A protein surface that mixes aromatic and aliphatic side chains with acids, amides and lysines poses a double problem: a binder has to cover the nonpolar parts while leaving each polar group either a partner or access to water. The target here, a DUF7660 domain-containing protein from Bacteroidota, presented such a surface, mostly on helices.

Target sequence: MTRKDFIEVVKNLNTDLRKNPDKWENNSLNDYLEAISRYTEEIQAFYDNTNQNINSEIPSWKIFADILKGASIYE

Starting antibody Fv: VH: QVQLVQSGAEVKKPGSSVKVSCKASGGTAKVSGPSWVRQAPGQGLEYLGYILEIFGLTNYNEKFKGRVTITADKSTSTAYMELSSLRSEDTAVYYCARLDLGLGPEGLQLDVWGQGTMVTVSS VL: DVVMTQSPLSLPVTLGQPASISCRSSQSLVSVTGVTYLNWFQQRPGQSPRRLIYKASNRASGVPDRFSGSGSGTDFTLKISRVEAEDVGVYYCMQDLALPWTFGQGTKLEIK

Predicted starting complex, target first:
């Protein structure tokens, strides 16, 4: 995943929030930022559960994008 | 309190296709791609595949060699599993079950199951 | 594919007595972060499967404490400390570390 790909992920998340706010668990800024911090702790479980063989201690644009995607629905 | 409700039983001829729906309702209306598992009469459980649309992820058990297609419709909170080129050995109960996204300390992998959809393939 | 082997396949038990079900995997179920991806499911007659145990030893919400899971690596055990009539059904172990996810062949628990 490139830096340009990450920008598109963020743009798509913004569009999705406008179109489907009721599908987001965390649809206020405070809730979303709090969810990002908590889901970052869980992101290794996501990679294990989806069998991706990714070590989340090594940062990448993909990991950041996945955190932002999951934080939309993370409780 | 999330519930998964599946479409009704189907009787199909060999060579045709079947499409089973799985609608999430109750609790928080999240987009959570289900996984799909089947069980032939008197037999064990067999994994078919999953979809996680929010992450752009899909997985299909290679045993089915592209006969399985799993899709989701976020607007209706409904997922679909389609099995093509049906054979008599595809006669089974087909279940959808919730896929865990690492979304809590408990782990939610296959914690909520649909009621099952009986698919009978006979001439 | 990871092969999951259960024993016994049939388990008649007297009410109130303990029961033990073994599951063995063809490879380790421990992830790179030390988490064990082994689950136990119960399927009562005519019902959908119900998750009992996740990550080898954690009881799912609403599961009675008479159920416990143990083991690590490739050898796992589900124990029922005192079997009740409602425990009749088929028990499956399942691994979700590697795709495709695979189940054991099942253990049918019956009251004798």
């Amino acid at each position: 995943m490139t830096r340009k790909d990450f920008i598109e992920v963020v743009k798509n998340l913004n569009t999705d929030l406008r179109k489907n706010p009721d599908k987001w668990e965390n649809n206020s800024l405070n809730d979303y930022l709090e969810a990002i911090s908590r889901y970052t702790e869980e992101i290794q479980a996501f990679y294990d559960n989806t069998n991706q063989n990714i070590n989340s201690e090594i940062p990448s644009w993909k990991i950041f994008a996945d955190i932002l995607k999951g934080a939309s629905i993370y409780e | 309190q999330v519930q998964l409700v599946q479409s009704g039983a189907e009787v199909k001829k060999p060579g045709s296709s079947v499409k089973v729906s799985c609608k999430a309702s109750g609790g928080t209306a999240k987009v959570s791609g289900p996984s799909w598992v089947r069980q032939a009469p008197g037999q064990g459980l067999e994994y078919l595949g999953y979809i996680l649309e929010i992450f752009g992820l899909t997985n299909y058990n290679e045993k089915f060699k592209g006969r399985v297609t799993i899709t989701a419709d976020k607007s209706t909170s409904t997922a679909y599993m389609e099995l093509s080129s049906l054979r008599s050995e595809d006669t089974a109960v087909y279940y959808c079950a919730r896929l865990d996204l690492g979304l809590g300390p408990e782990g939610l992998q296959l914690d909520v199951w649909g009621q099952g959809t009986m698919v009978t393939v006979s001439s | 594919d990871v092969v999951m082997t259960q024993s016994p396949l049939s388990l008649p038990v007297t009410l109130g007595q303990p029961a033990s079900i073994s599951c063995r995997s063809s490879q380790s179920l421990v992830s790179v972060t030390g988490v064990t991806y082994l689950n136990w499911f119960q399927q009562r007659p005519g019902q959908s499967p119900r998750r009992l145990i996740y990550k080898a030893s954690n009881r799912a919400s609403g599961v009675p404490d008479r159920f416990s899971g143990s083991g690590s690596g490739t050898d796992f055990t589900l124990k029922i400390s005192r079997v009740e009539a409602e425990d009749v059904g088929v028990y499956y172990c399942m691994q979700d570390l590697a795709l495709p996810w695979t189940f054991g062949q099942g253990t049918k628990l019956e009251i004798k």

Nothing was tested at the bench; every structure and every effect on binding was a model's prediction. Binder residues carry the prefix VH or VL, and residues without one belong to the target. Numbering runs sequentially along each chain and follows no antibody scheme.

Step 1 combined VH I54L with VL L97N. VH I54 had rested against K69 and I73, and the backbone of VL L97 had hydrogen-bonded to N51. In predicted binding, the variant outperformed the starting design, and it became the parent sequence. Both new residues kept the old contacts, while VH Y50 settled against T50 and VH K74 stopped packing against K23. Leucine may have fitted the nonpolar stem of K69 and its neighbour I73 better, but the contacts did not clearly explain the gain.

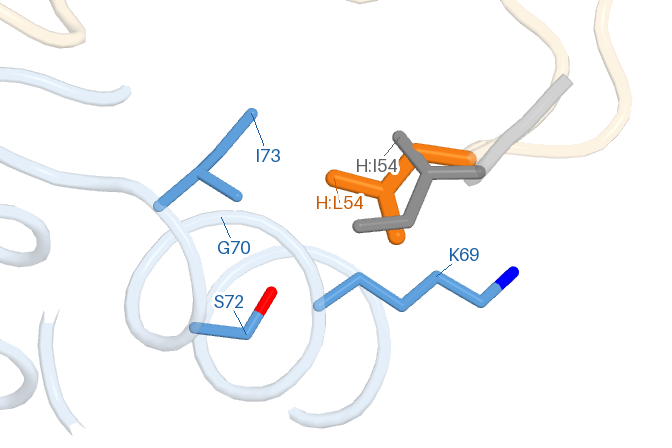
VH I54L is shown with the old side chain in gray, the new one in orange, and target K69, G70, S72 and I73 in blue. In every panel, a dashed line is a polar contact in that particular model; a bond that most other predictions lack is treated as absent in the text.

Step 2 tried VH Y50H and VH F55S. VH Y50 had touched T50 and hydrogen-bonded to its backbone, and the VH F55 ring had lain against F46, D66, K69 and G70. Binding dropped sharply, per the model, and the parent sequence stayed. No reliable pose emerged, so there were no new contacts to read. Serine probably left bare the surface that the phenyl ring had covered, though the histidine may have contributed.

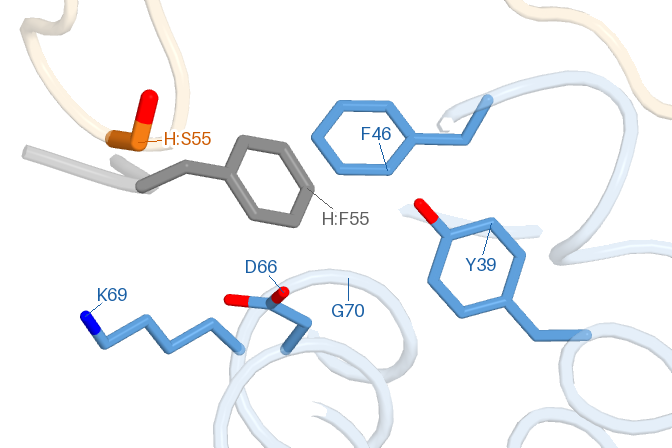
VH F55S is shown with target Y39, F46, D66, K69 and G70.

Step 3 paired VH Y50F, which removed the hydroxyl from the tyrosine bonded to the T50 backbone, with VL T33K, at a threonine that had leaned on Q44. According to the prediction, the pair made the binder worse at holding the target, and it was dropped. VH F50 still touched T50 without the hydrogen bond, and VL K33 still met Q44. Packing appeared at E25 and N49, but hydrogen bonds from VH L101 to Y39, VH Q109 to N49 and VL D96 to N51 disappeared. The thinner polar network plausibly outweighed the added packing.

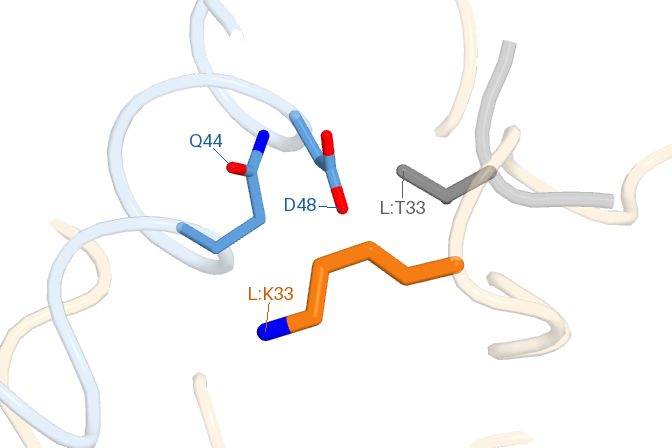
VL T33K is shown beside target Q44 and D48.

Step 4 introduced VH K30N, VH F55R and VL W101P. VH K30 had only grazed E25 and I73, VH F55 had covered the patch around F46 and G70, and VL W101 had hydrogen-bonded to N51. So edited, the binder was expected to bind far less strongly, and the parent sequence was kept. The complex could not be modelled with confidence. Arginine may have forced a charge onto a largely nonpolar patch, and proline both removed a hydrogen-bond donor and could have bent CDR-L3.

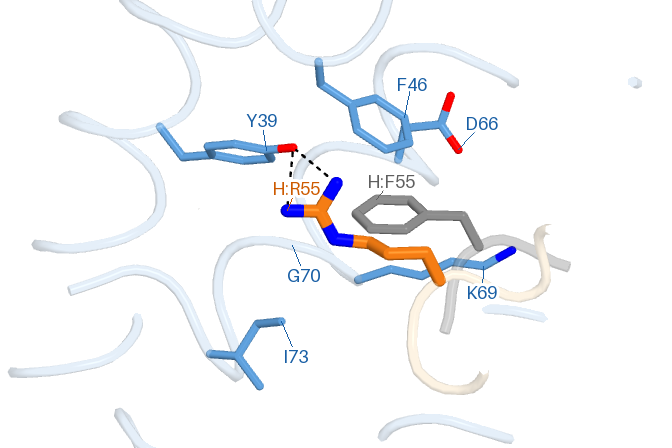
VH F55R is shown among target Y39, F46, D66, K69, G70 and I73.

Step 5 made VH Y50T and VL T33H, replacing the tyrosine that had held T50 and the threonine next to Q44. The predicted outcome was a binder likely looser than the parent sequence, which remained in place. VL H33 hydrogen-bonded to Q44 and D48, and VL S31 also reached D48, but VH T50 had no lasting contact with the target. The bonds from VH Q109 to N49 and VL D96 to N51 were again lost, as was packing between VH L103 and I73. The new CDR-L1 bonds apparently could not make up for these losses.

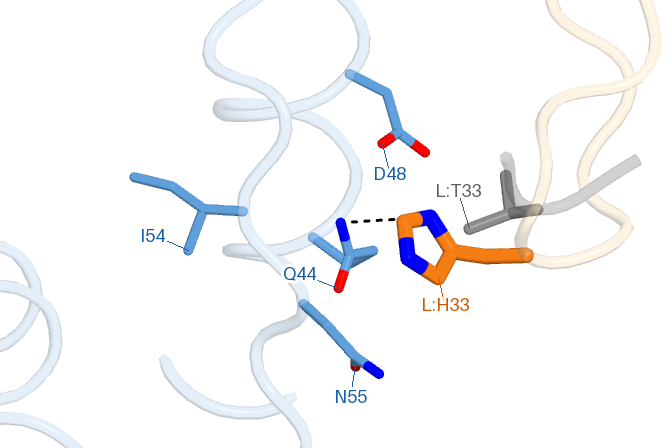
VL T33H is shown with target Q44, D48, I54 and N55.

Step 6 built VH F55L and VL W101N into the parent sequence, exchanging the ring that had met F46, D66, K69 and G70 and the indole that had bonded to N51. The variant was by far the weaker binder in the prediction and was discarded. It gave no trustworthy pose. Leucine preserved nonpolar character and asparagine could still donate a hydrogen bond, which suggested that aromatic size or shape mattered at one or both positions.

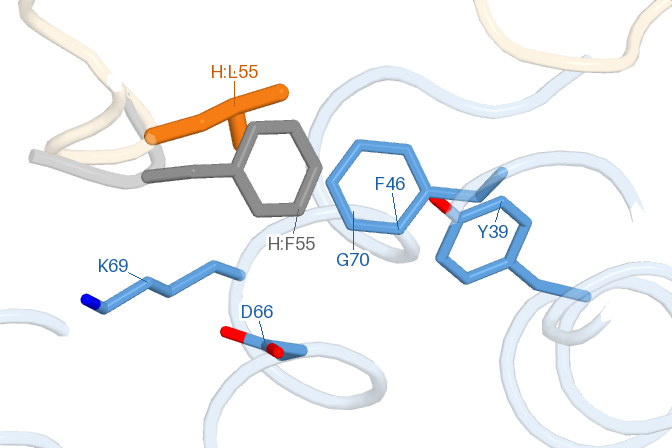
VH F55L is shown against target Y39, F46, D66, K69 and G70.

Step 7 brought together VH Y50F, VH G102D and VH G104Y. The tyrosine had bonded to the T50 backbone, VH G102 had brushed Y39, E42, A45 and Y74, and VH G104 had brushed Y74 and E75. The variant's computed binding fell far short of the parent sequence's, and it was not kept. Its placement on the target was uncertain. An aspartate near E42 could have been repelled, and a bulky tyrosine could have crowded CDR-H3, on top of any cost from the missing hydroxyl at VH position 50.

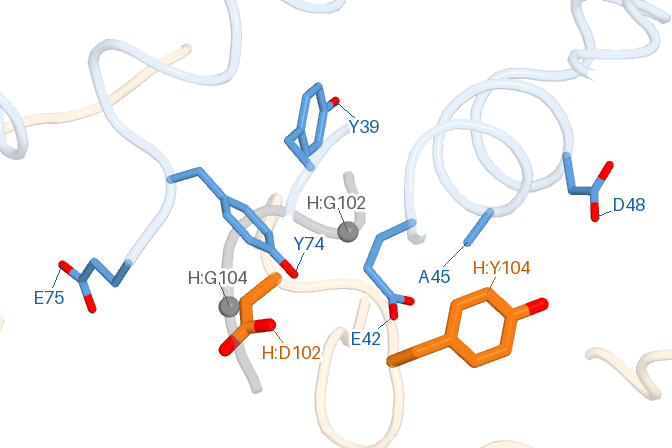
VH G102D and VH G104Y are shown with target Y39, E42, A45, D48, Y74 and E75.

Step 8 tried VH F55R with VL Y37K. VH F55 had sat between F46 and the helix bearing D66, K69 and G70, while VL Y37 had both touched and hydrogen-bonded to D48. Modelled binding fell steeply, leaving the parent sequence unchanged. No dependable structure was obtained. Two new positive charges near acidic residues were evidently not enough. Every variant lacking VH F55 had fared this way, which pointed to the ring, although it was never replaced alone.

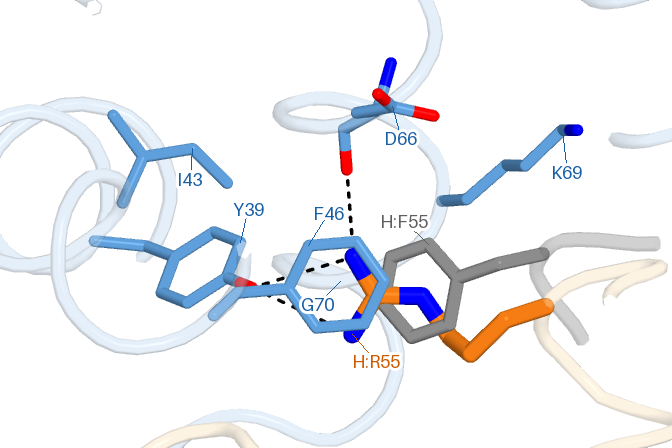
VH F55R is shown with target Y39, I43, F46, D66, K69 and G70.

Step 9 combined VH G102A and VL S31N. The glycine had made only glancing contact with Y39, E42, A45 and Y74, and the serine had lacked a consistent partner. According to the prediction, these substitutions made the binder better at holding the target, and both entered the parent sequence. VH A102 nestled against A45 and F46, VL N31 hydrogen-bonded to D48, and VL Y37 moved its hydrogen bond from D48 to N49. A methyl group on a nonpolar spot and a longer polar side chain could each have helped.

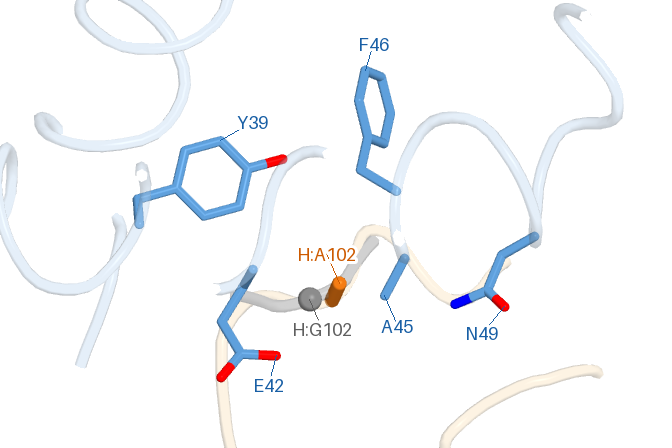
VH G102A is shown near target Y39, E42, A45, F46 and N49.

Step 10 changed CDR-H3 with VH L101G, VH A102I and VH E106K. VH L101 had touched F46 and bonded through its backbone to Y39, VH A102 had met A45 and F46, and VH E106 had made no regular contact. The model indicated a binder likely tighter than the parent sequence, and all three substitutions were carried forward.

VH G101 only skimmed N49, whereas VH I102 lay against N49 and T50 and made a backbone hydrogen bond to N49. VH L103 took over the bond to Y39, VH L57 reached F46, and VH S77 bonded to K23. Hydrogen bonds from VH Y50, VH Q109 and VL N31 were lost, so none seemed indispensable. The loop probably reseated itself, with glycine lending flexibility. VH K106 found no stable partner, although its charge may have suited the acidic surface from a distance.

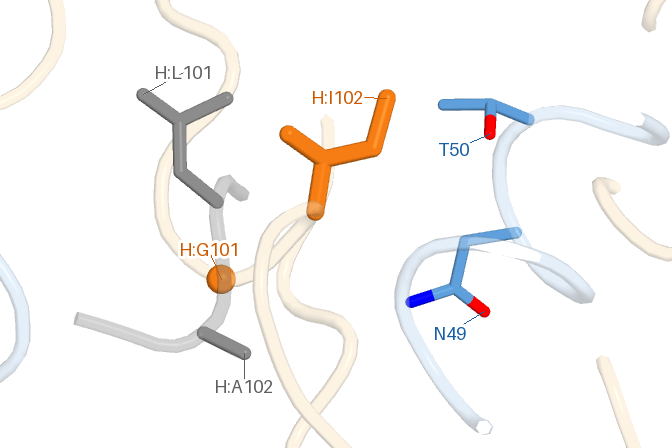
VH A102I and VH L101G are shown with target N49 and T50, with the old binder laid onto the new pose.

Step 11 made VH L54G and VL N31S. The leucine had rested on K69 and I73, and the asparagine by then only brushed D48. With these substitutions the binder was predicted to bind much less strongly, and neither was retained. VH G54 scarcely reached K69 and no longer met I73, VL S31 stayed at the margin of D48, and VL T33 gained a hydrogen bond to D48. Uncovering I73 and the stem of K69 was the likeliest cause.

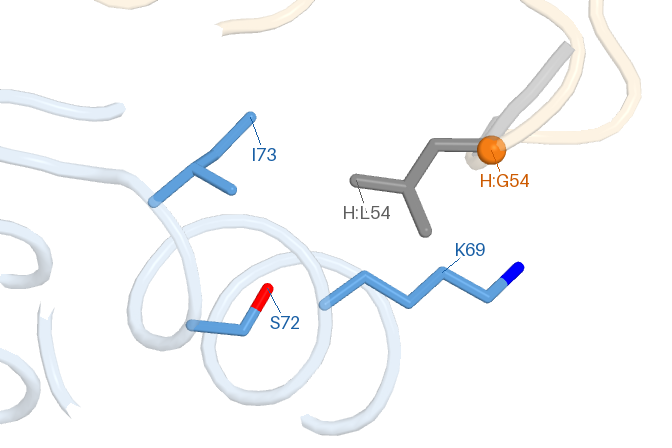
VH L54G is shown beside target K69, S72 and I73.

Step 12 built VH G107S and VH L110F into the parent sequence, at CDR-H3 positions that had no persistent contact with the target. The variant was predicted to be neither clearly stronger nor weaker, so the parent sequence stood. The new residues did not engage the target either, which probably explained why larger side chains were tolerated.

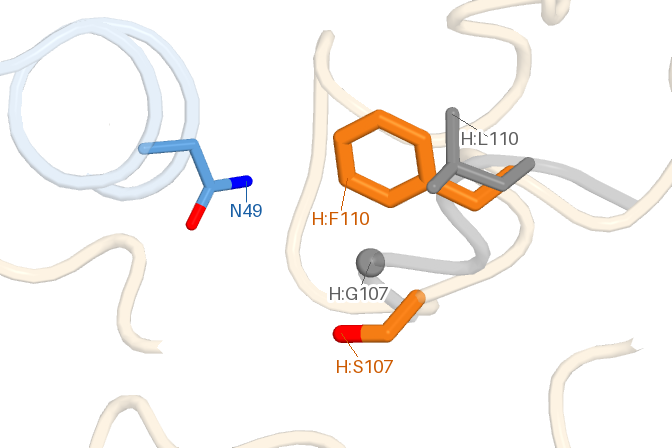
VH G107S and VH L110F are shown with target N49.

Step 13 paired VL N31S with VL Y37I. VL N31 had grazed D48, and VL Y37 had lain against N49 and hydrogen-bonded to it. Predicted binding roughly paralleled that of the parent sequence, which was kept. Neither new residue held a contact, so these CDR-L1 interactions appeared to add little in this background. The tolerance of VL N31S here also supported VH L54G as the main cause of the loss in step 11.

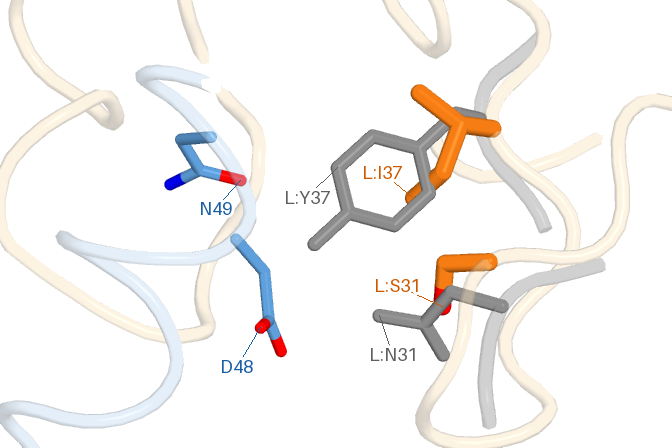
VL Y37I and VL N31S are shown with target D48 and N49.

Step 14 tried VH K30V and VH G104N. In this parent sequence VH K30 had formed salt bridges with E25 and E75, and the VH G104 backbone had bonded to N49. Binding dropped, per the model, and the pair was set aside. VH V30 touched K23 instead, and VH N104 touched Y74. VL N31 regained its bond to D48, but VH L103 lost its backbone bond to Y39. The missing charge pairs, a shifted CDR-H3 backbone or both could have been responsible.

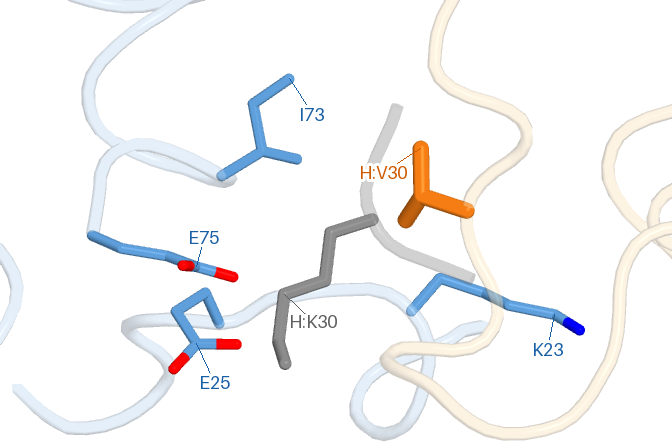
VH K30V is shown among target K23, E25, I73 and E75.

Step 15 combined VH L57K and VH P105H. The leucine had contacted F46, T50 and Q52, and the proline had sat against E42 and A45. According to the prediction, the binder became worse at holding the target, and the parent sequence was retained. VH K57 kept T50 and Q52 but left F46, which VH L52 now touched. VH H105 kept the proline's contacts and added hydrogen bonding to E42, and VL N31 bonded to D48. These polar gains may have been worth less than leucine's cover of F46 or proline's rigidity.

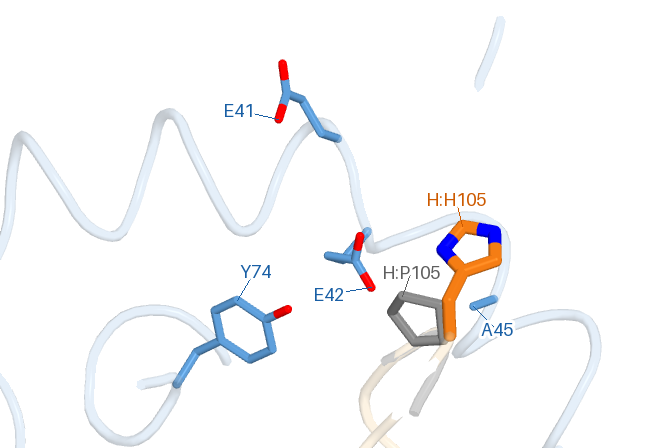
VH P105H is shown with target E41, E42, A45 and Y74.

The best design overall was the one from step 10. Relative to the start it carried VH I54L, VH L101G, VH G102I, VH E106K, VL S31N and VL L97N. Its predicted binding was far better than the starting design's, and its interface was modelled with confidence.

Final design: VH: QVQLVQSGAEVKKPGSSVKVSCKASGGTAKVSGPSWVRQAPGQGLEYLGYILELFGLTNYNEKFKGRVTITADKSTSTAYMELSSLRSEDTAVYYCARLDGILGPKGLQLDVWGQGTMVTVSS VL: DVVMTQSPLSLPVTLGQPASISCRSSQSLVNVTGVTYLNWFQQRPGQSPRRLIYKASNRASGVPDRFSGSGSGTDFTLKISRVEAEDVGVYYCMQDNALPWTFGQGTKLEIK

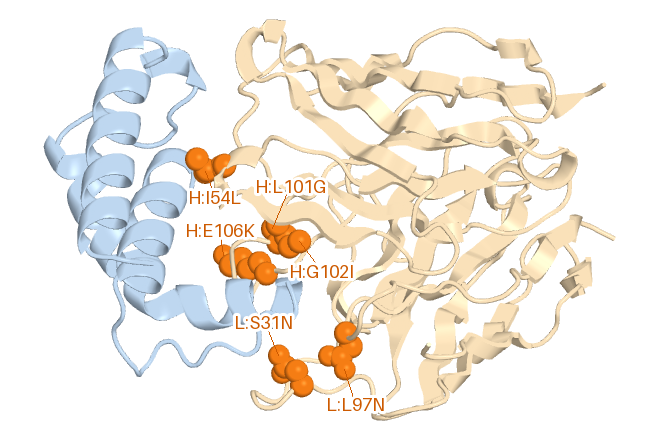
The whole final complex is shown with the target in pale blue, the binder in pale orange, and the side chains that differ from the start as orange spheres.

The predictions favored nonpolar cover of the helical surface around F46, K69, G70 and I73. CDR-H2 supplied it through an aromatic ring at VH F55, flanked by aliphatic side chains at VH L54 and VH L57. CDR-H3 extended it, with VH L103 against Y39, F46, I73 and Y74, VH I102 against N49 and T50, and VH P105 against E42 and A45. That loop also hydrogen-bonded through its backbone to Y39 and N49, perhaps helped by VH G101 and VH G104. Around this core, the favored design paired VH K30 with E25 and E75, VH K74 with D16 and VH S77 with K23, and set VL L99 against N51.

The predictions disfavored variants that replaced VH F55, stripped the side chain from VH L54, put a charge at VH position 57 or 102, or gave up VH K30, VH Y50, VH G104, VH P105 or VL W101. Those substitutions always came with others, so their individual costs remained inferences. VH positions 107 and 110 and VL positions 31 and 37 tolerated the uncharged replacements tried in the best design, and extra hydrogen bonds to E42, Q44 or D48 did not rescue variants that had lost packing or salt bridges elsewhere.